An isoleucine near the start of a helix lay at the heart of this site, offering a nonpolar side chain to pack against and a backbone open to hydrogen bonding. It belonged to the target, the coenzyme A biosynthesis bifunctional protein CoaBC from Actinomycetes.

Target sequence: MSYDYILHVSDVARWPAALSNLGNLTQLGLAHGIVVIVNGTGVYALQGANDWTAQMEAAARAGVDFFACARSLANHEFVDGTLPEWLGQVPAAIPAIREWTKDGATYIKP

Starting minibinder, 93 residues: PSKGMSREEILEYVREDARKGLKDYSHIIESPEDYEQVIVGYVAYFKGLSEEDLRAVAEVALEEVNAFLASLGEPLLPESVLDEIEAFFAALN

Predicted complex (target, then binder):
Amino acid sequence: MSYDYILHVSDVARWPAALSNLGNLTQLGLAHGIVVIVNGTGVYALQGANDWTAQMEAAARAGVDFFACARSLANHEFVDGTLPEWLGQVPAAIPAIREWTKDGATYIKP
Amino acid sequence: PSKGMSREEILEYVREDARKGLKDYSHIIESPEDYEQVIVGYVAYFKGLSEEDLRAVAEVALEEVNAFLASLGEPLLPESVLDEIEAFFAALN
């Protein structure tokens, strides 16, 4: 699948900005071309149900694809077993981003 | 998997592709963890090879990452990263 935009969230502190960008883009009808890739401390926002995961779920329902870096989940001792249905995984975020940009996606780091 | 490629051809591919890729996407990378992910990517791509061959893939990728880091004057990844990556993939099974 080719994407138009990659939103890369590698720092948990950047989630408010990333979610604001997603809200704006989904309101403009651009959701189906967006992939959100999460690594580093960004994975901490994915634990449990919270206001941020509710916004991510709304974006996913609008057509945004979400992936977490499995290596980052392991590095940060993320407890698996309750990951949301809408969240995919890739083995590693950096190579995934490289492949998506080779396919024409624009890289954005909120 | 690697159908049609010898071990030597695979390792040369990894070396050349990593060298090019590190130049192309270094602006995405912020931390040593991100450089480790480059290595993880090659091991994942060649999943299906023997453990010995996957170790060799990881070793070549680490060598290229460290050559790139050295060119920037940055701290190198420790060799222990190879053991951590092996443990990571072992835990996925």

Every structure and binding outcome described here was predicted by computation, not measured.

That isoleucine, the target's Ile94, met the binder's second helix and the loop before it. The target's Arg98 faced the binder's first helix, while its Arg71 faced the second and fourth. Each mutant carried one swap and was compared with the incumbent, the best design up to that point.

The first mutant put tyrosine in place of Asp34, a residue of the binder's second helix that hydrogen-bonded to the target's Asn39 and rested against Ile94. Predicted affinity decreased sharply, and the swap was dropped. The tyrosine only grazed Ile94 and made no bond to Asn39, and the binder's Glu33 and Gln37 lost hydrogen bonds too. A bulky ring probably disrupted a polar network that suited a short side chain.

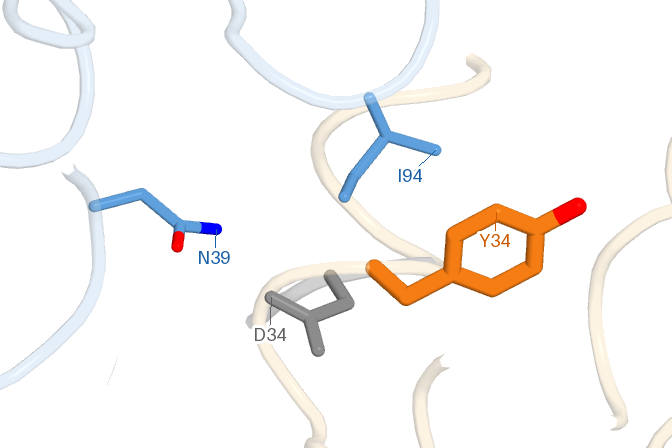
Tyrosine (orange) in place of the binder's Asp34 (gray), with the target's Asn39 and Ile94 (blue). Dashes in these pictures mark polar contacts in a single prediction; the text counts only contacts that most of the models share.

Next came aspartate in place of Tyr25, whose ring, on the binder's first helix, lay against the target's Arg98. Predicted affinity was lower, so tyrosine stayed. The aspartate kept contact with Arg98 and even formed a salt bridge to it. An ion pair competing with water may have been worth less than the surface a ring could cover.

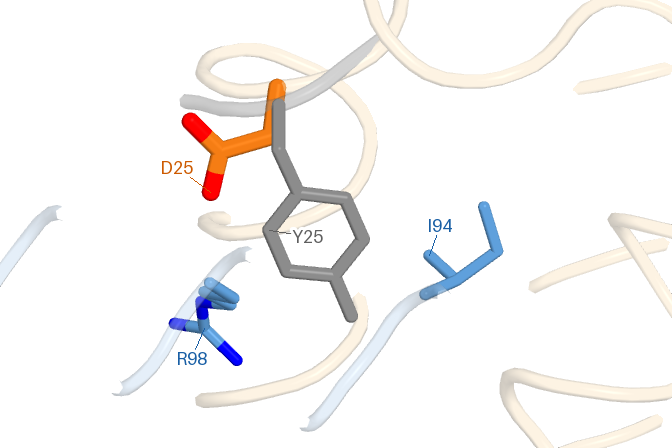
Aspartate in place of Tyr25, with the target's Ile94 and Arg98.

In the binder's loop after the first helix, methionine was tried in place of Ile29, which touched the target's Ile94. Predicted affinity increased, and this mutant became the incumbent. Methionine also leaned on Ile94. Elsewhere, the binder's Asp17 gained a backbone hydrogen bond with the target's Arg98, while Glu30 lost its bond to the target's Ser10 and its packing against Lys109. The flexible, unbranched chain may have fitted better, though the contacts did not settle the cause.

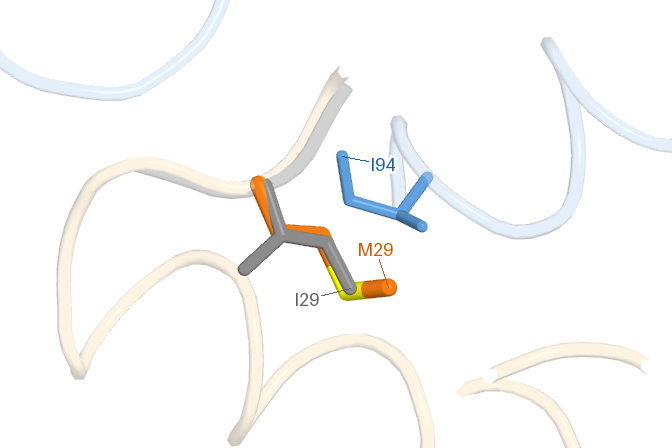
Methionine in place of Ile29, beside the target's Ile94.

The binder's fourth helix then received isoleucine in place of Phe88, which covered the target's Ala70, Arg71 and Ala74. This mutant was expected to be a much weaker binder and was set aside. Isoleucine scarcely reached Arg71, and the binder's Gln37 lost its bonds to the target's Asn39 and Ser72. Being nonpolar was apparently not enough without the ring's reach and breadth.

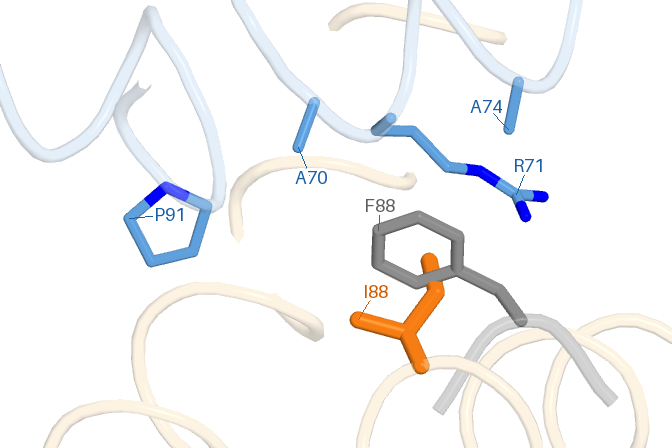
Isoleucine in place of Phe88, with the target's Ala70, Arg71, Ala74 and Pro91.

Another swap put glutamate in place of Gln37 on the binder's second helix. The glutamine hydrogen-bonded to the target's Asn39 and Ser72 and to the backbone of Ala93 and Ile94, while nestling against Cys69, Ala92 and Ile94. Predicted affinity was higher, and Glu37 joined Met29 in the incumbent. Glutamate gave up the Ser72 bond, kept the rest, and added packing against Asn39 and Ala93. The start of a helix exposes backbone NH groups and carries a partial positive charge, which probably favored a carboxylate over a neutral amide.

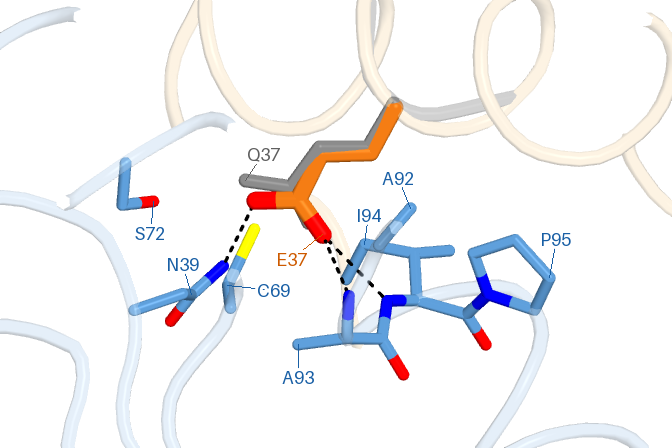
Glutamate in place of Gln37, among target residues including Asn39, Ser72, Ala93 and Ile94.

Isoleucine was then tested in place of Glu37, with its hydrogen bonds to the target's Asn39 and backbone. The swap was predicted to weaken binding greatly, and glutamate remained. Isoleucine touched the target's Cys69, Arg71, Ala92, Ala93 and Ile94, but its side chain could form no hydrogen bonds. Covering the target's polar groups without giving them a partner was the likely cost.

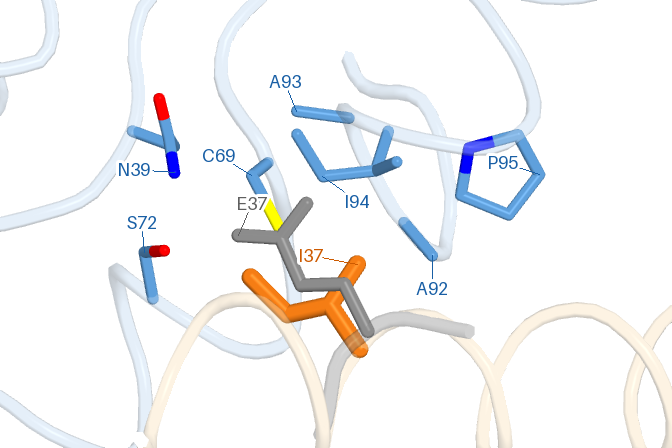
Isoleucine in place of Glu37, among target residues including Asn39, Cys69, Ala93 and Ile94.

A turn farther along the binder's helix, leucine went in place of Val40, which sat against the target's Arg71, Pro91 and Ala92. Predicted affinity decreased, leaving the incumbent unchanged. Leucine still met Arg71 and Ala92 but lost Pro91, suggesting that compact valine matched this surface better than a longer side chain did.

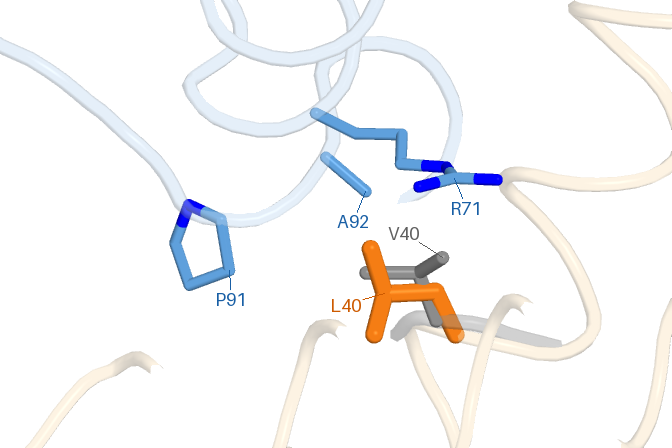
Leucine in place of Val40, with the target's Arg71, Pro91 and Ala92.

Back in the binder's loop, a mutant carried aspartate in place of Glu30, the salt-bridge partner of the target's Lys109. Predicted affinity was essentially unchanged, and Glu30 was retained. Aspartate made the same bridge, so either length of acid seemed able to meet the flexible lysine.

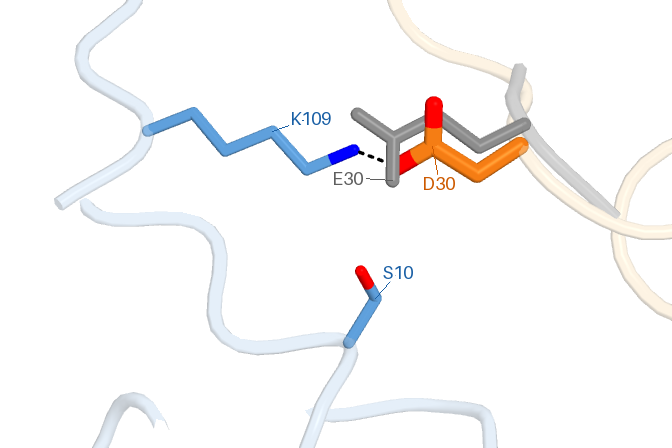
Aspartate in place of Glu30, with the target's Ser10 and Lys109.

Phenylalanine was next put in place of the binder's Tyr25, which by now lay against the target's Arg98 and Thr101 and hydrogen-bonded to the threonine. Predicted affinity stayed about level, and the incumbent stood. Phenylalanine preserved the packing without the hydrogen bond. Taken with the earlier aspartate, this implied that the ring mattered more than its hydroxyl.

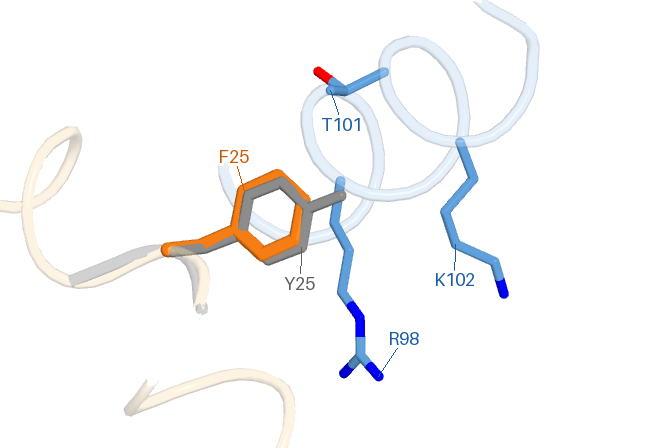
Phenylalanine in place of Tyr25, with the target's Arg98, Thr101 and Lys102.

The following mutant had asparagine in place of the binder's Asp34, which still bonded to the target's Asn39 and touched Ile94. Predicted affinity was far lower, so aspartate was kept. Asparagine made the same contacts, although elsewhere the binder lost its bond to the target's His76 and packing against Asn39 and Thr101. The residue's own contacts did not explain so large a fall. Since tyrosine had also removed the negative charge here, that charge may have been important.

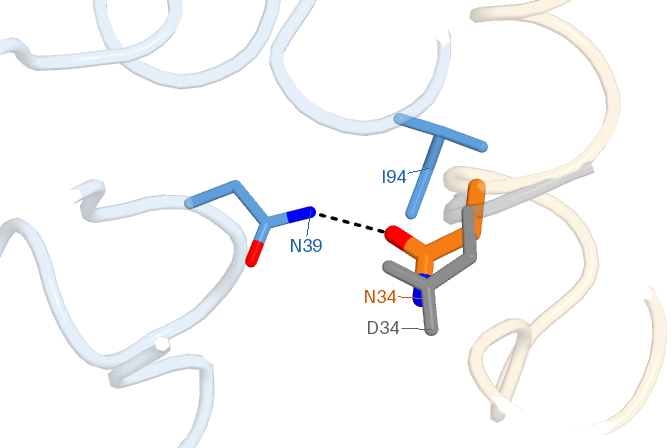
Asparagine in place of Asp34, beside the target's Asn39 and Ile94.

At the end of the binder's first helix, tyrosine was introduced in place of Ile28, which nestled among the target's Ile94, Ile97 and Tyr107. The mutant was expected to be a weaker binder and was not kept. The ring retained Ile97 and Tyr107 but traded Ile94 for Thr101, and the binder's Tyr25 lost its hold on that threonine. The larger residue probably fitted the nonpolar patch poorly and crowded its neighbor.

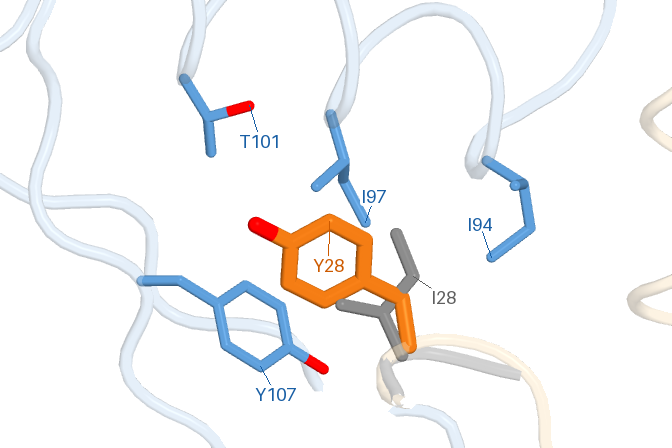
Tyrosine in place of Ile28, with the target's Ile94, Ile97, Thr101 and Tyr107.

Aspartate was then tried in place of the binder's Glu37, which reached the target's Asn39, Cys69 and the stretch from Ala92 to Ile94. Predicted affinity decreased, and glutamate stayed. Aspartate held the backbone bonds to Ala93 and Ile94 but lost touch with Asn39 and Cys69. Together, the variants here suggested that hydrogen bonding, charge and reach all counted, and only glutamate supplied them all.

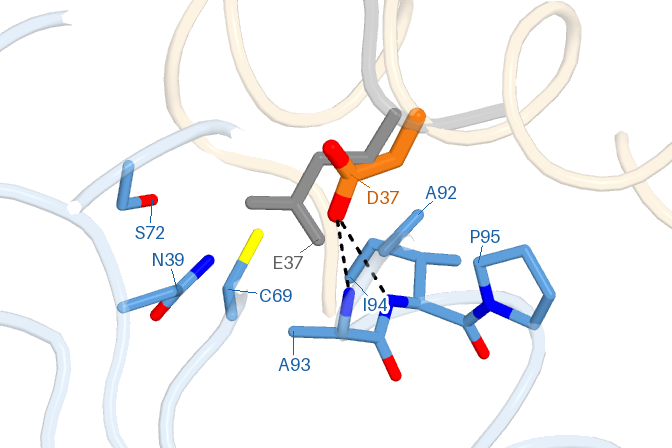
Aspartate in place of Glu37, among target residues including Asn39, Cys69, Ala93 and Ile94.

On the binder's fourth helix, tryptophan went in place of Glu84, which formed a salt bridge with the target's Arg71. This swap was predicted to weaken binding and was discarded. The indole lay against Arg71, but the ion pair was gone, as was the packing of the binder's Tyr25 against the target's Thr101. Aromatic rings can pair well with arginine, yet from this position an opposite charge seemed more useful.

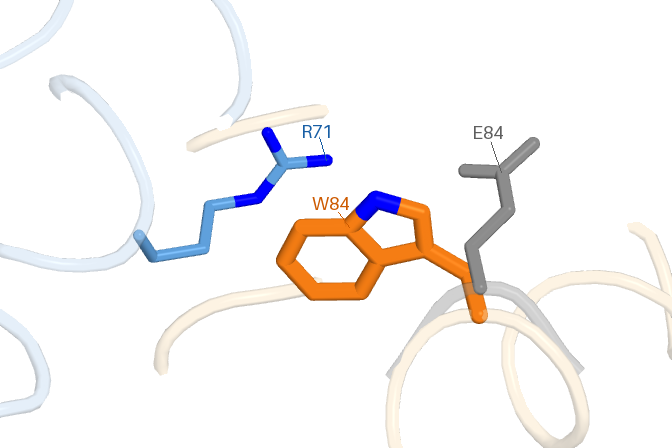
Tryptophan in place of Glu84, beside the target's Arg71.

Another mutant carried glutamate in place of the binder's Val40, the residue resting on the target's Arg71, Pro91 and Ala92. Predicted affinity decreased steeply, and valine remained. Glutamate made a salt bridge with Arg71 but left Pro91 and Ala92, and the binder's Glu33 lost its bonds to the target's Asn75 and His76. As with leucine, a longer side chain apparently spoiled the fit, and placing a charge by nonpolar residues probably added to the cost.

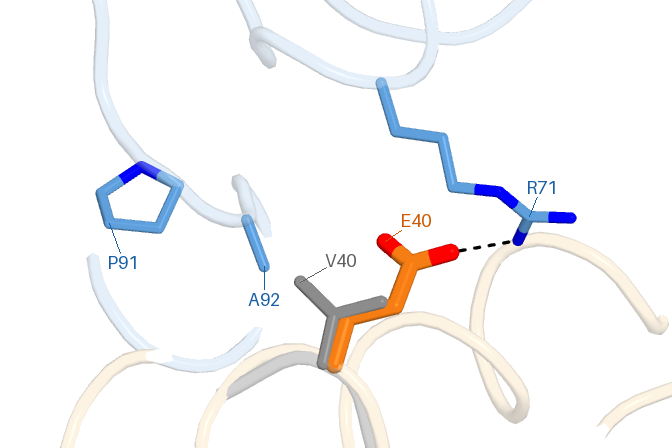
Glutamate in place of Val40, with the target's Arg71, Pro91 and Ala92.

Within the binder's first helix, alanine was put in place of Gly21, which only brushed the target's Arg98. Predicted affinity hardly moved, and the swap was not carried forward. Alanine settled against Arg98, while the binder's Asp17 lost its backbone hydrogen bond with that arginine. The gain and loss may have cancelled, or both may have been minor.

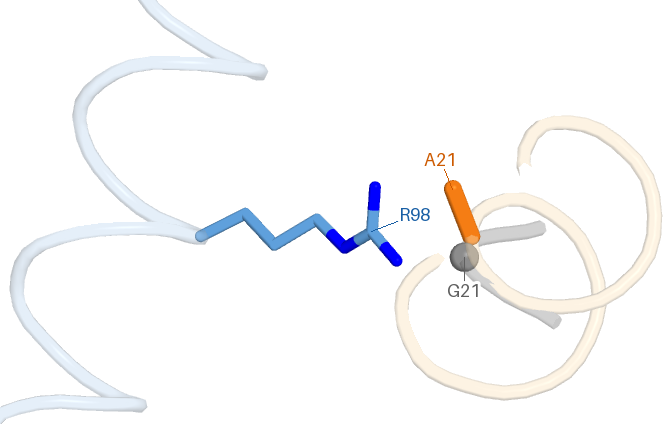
Alanine in place of Gly21, beside the target's Arg98.

Histidine was tested in place of Glu33, which hydrogen-bonded from the binder's second helix to the target's Ser72, Asn75 and His76. Predicted affinity was lower, and the incumbent held. Histidine bonded to Ser72 and Asn75 and pressed against Arg71 and Ser72, but the His76 bond disappeared. A carboxylate was probably the better acceptor for this cluster of polar side chains.

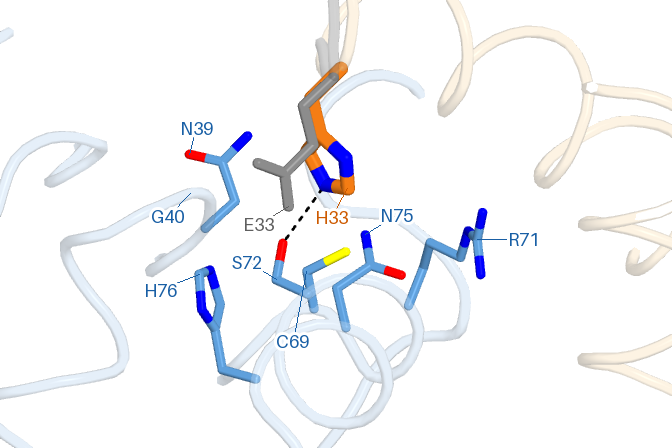
Histidine in place of Glu33, among target residues including Arg71, Ser72, Asn75 and His76.

The best design overall carried methionine in place of Ile29 and glutamate in place of Gln37. Its predicted affinity was far higher than that of the starting design, and its interface was modelled with confidence.

Final sequence: PSKGMSREEILEYVREDARKGLKDYSHIMESPEDYEEVIVGYVAYFKGLSEEDLRAVAEVALEEVNAFLASLGEPLLPESVLDEIEAFFAALN

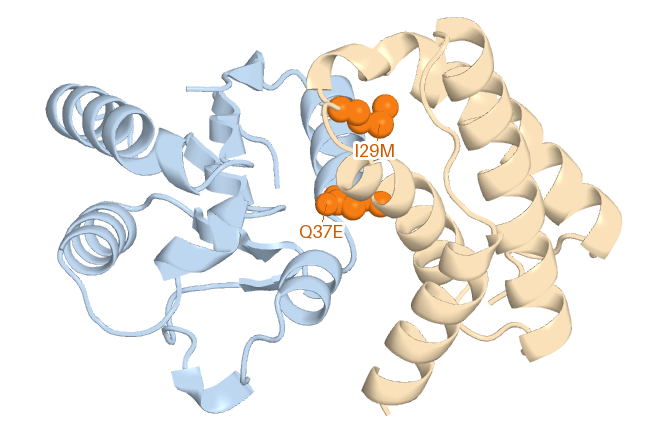
The final complex, with the target in pale blue, the binder in pale orange, and the binder's Met29 and Glu37 side chains as orange spheres.

The predictions favored a binder with an acidic second helix. Position 37 was best served by glutamate, long enough to reach both the target's Asn39 and the backbone of Ala93 and Ile94. Beside it, they preferred aspartate at 34 for the target's Asn39, and glutamate at 33 for its Ser72, Asn75 and His76.

Around this polar center, they favored nonpolar side chains of particular shapes: methionine at 29 and isoleucine at 28 against the target's Ile94, valine at 40 against Pro91 and Ala92, phenylalanine at 88 across Ala70, Arg71 and Ala74, and tyrosine or phenylalanine at 25 along Arg98. Glutamate at 84 suited the target's Arg71, while position 30 accepted either acid and position 21 either glycine or alanine.

The swaps to avoid, by these predictions, were above all neutral residues at 34, a nonpolar one at 37, an acid at 40 and loss of the ring at 88. Extra bulk at 28 or 40 also lowered predicted affinity, and at neither 25 nor 40 did a new salt bridge repay the nonpolar side chain given up for it.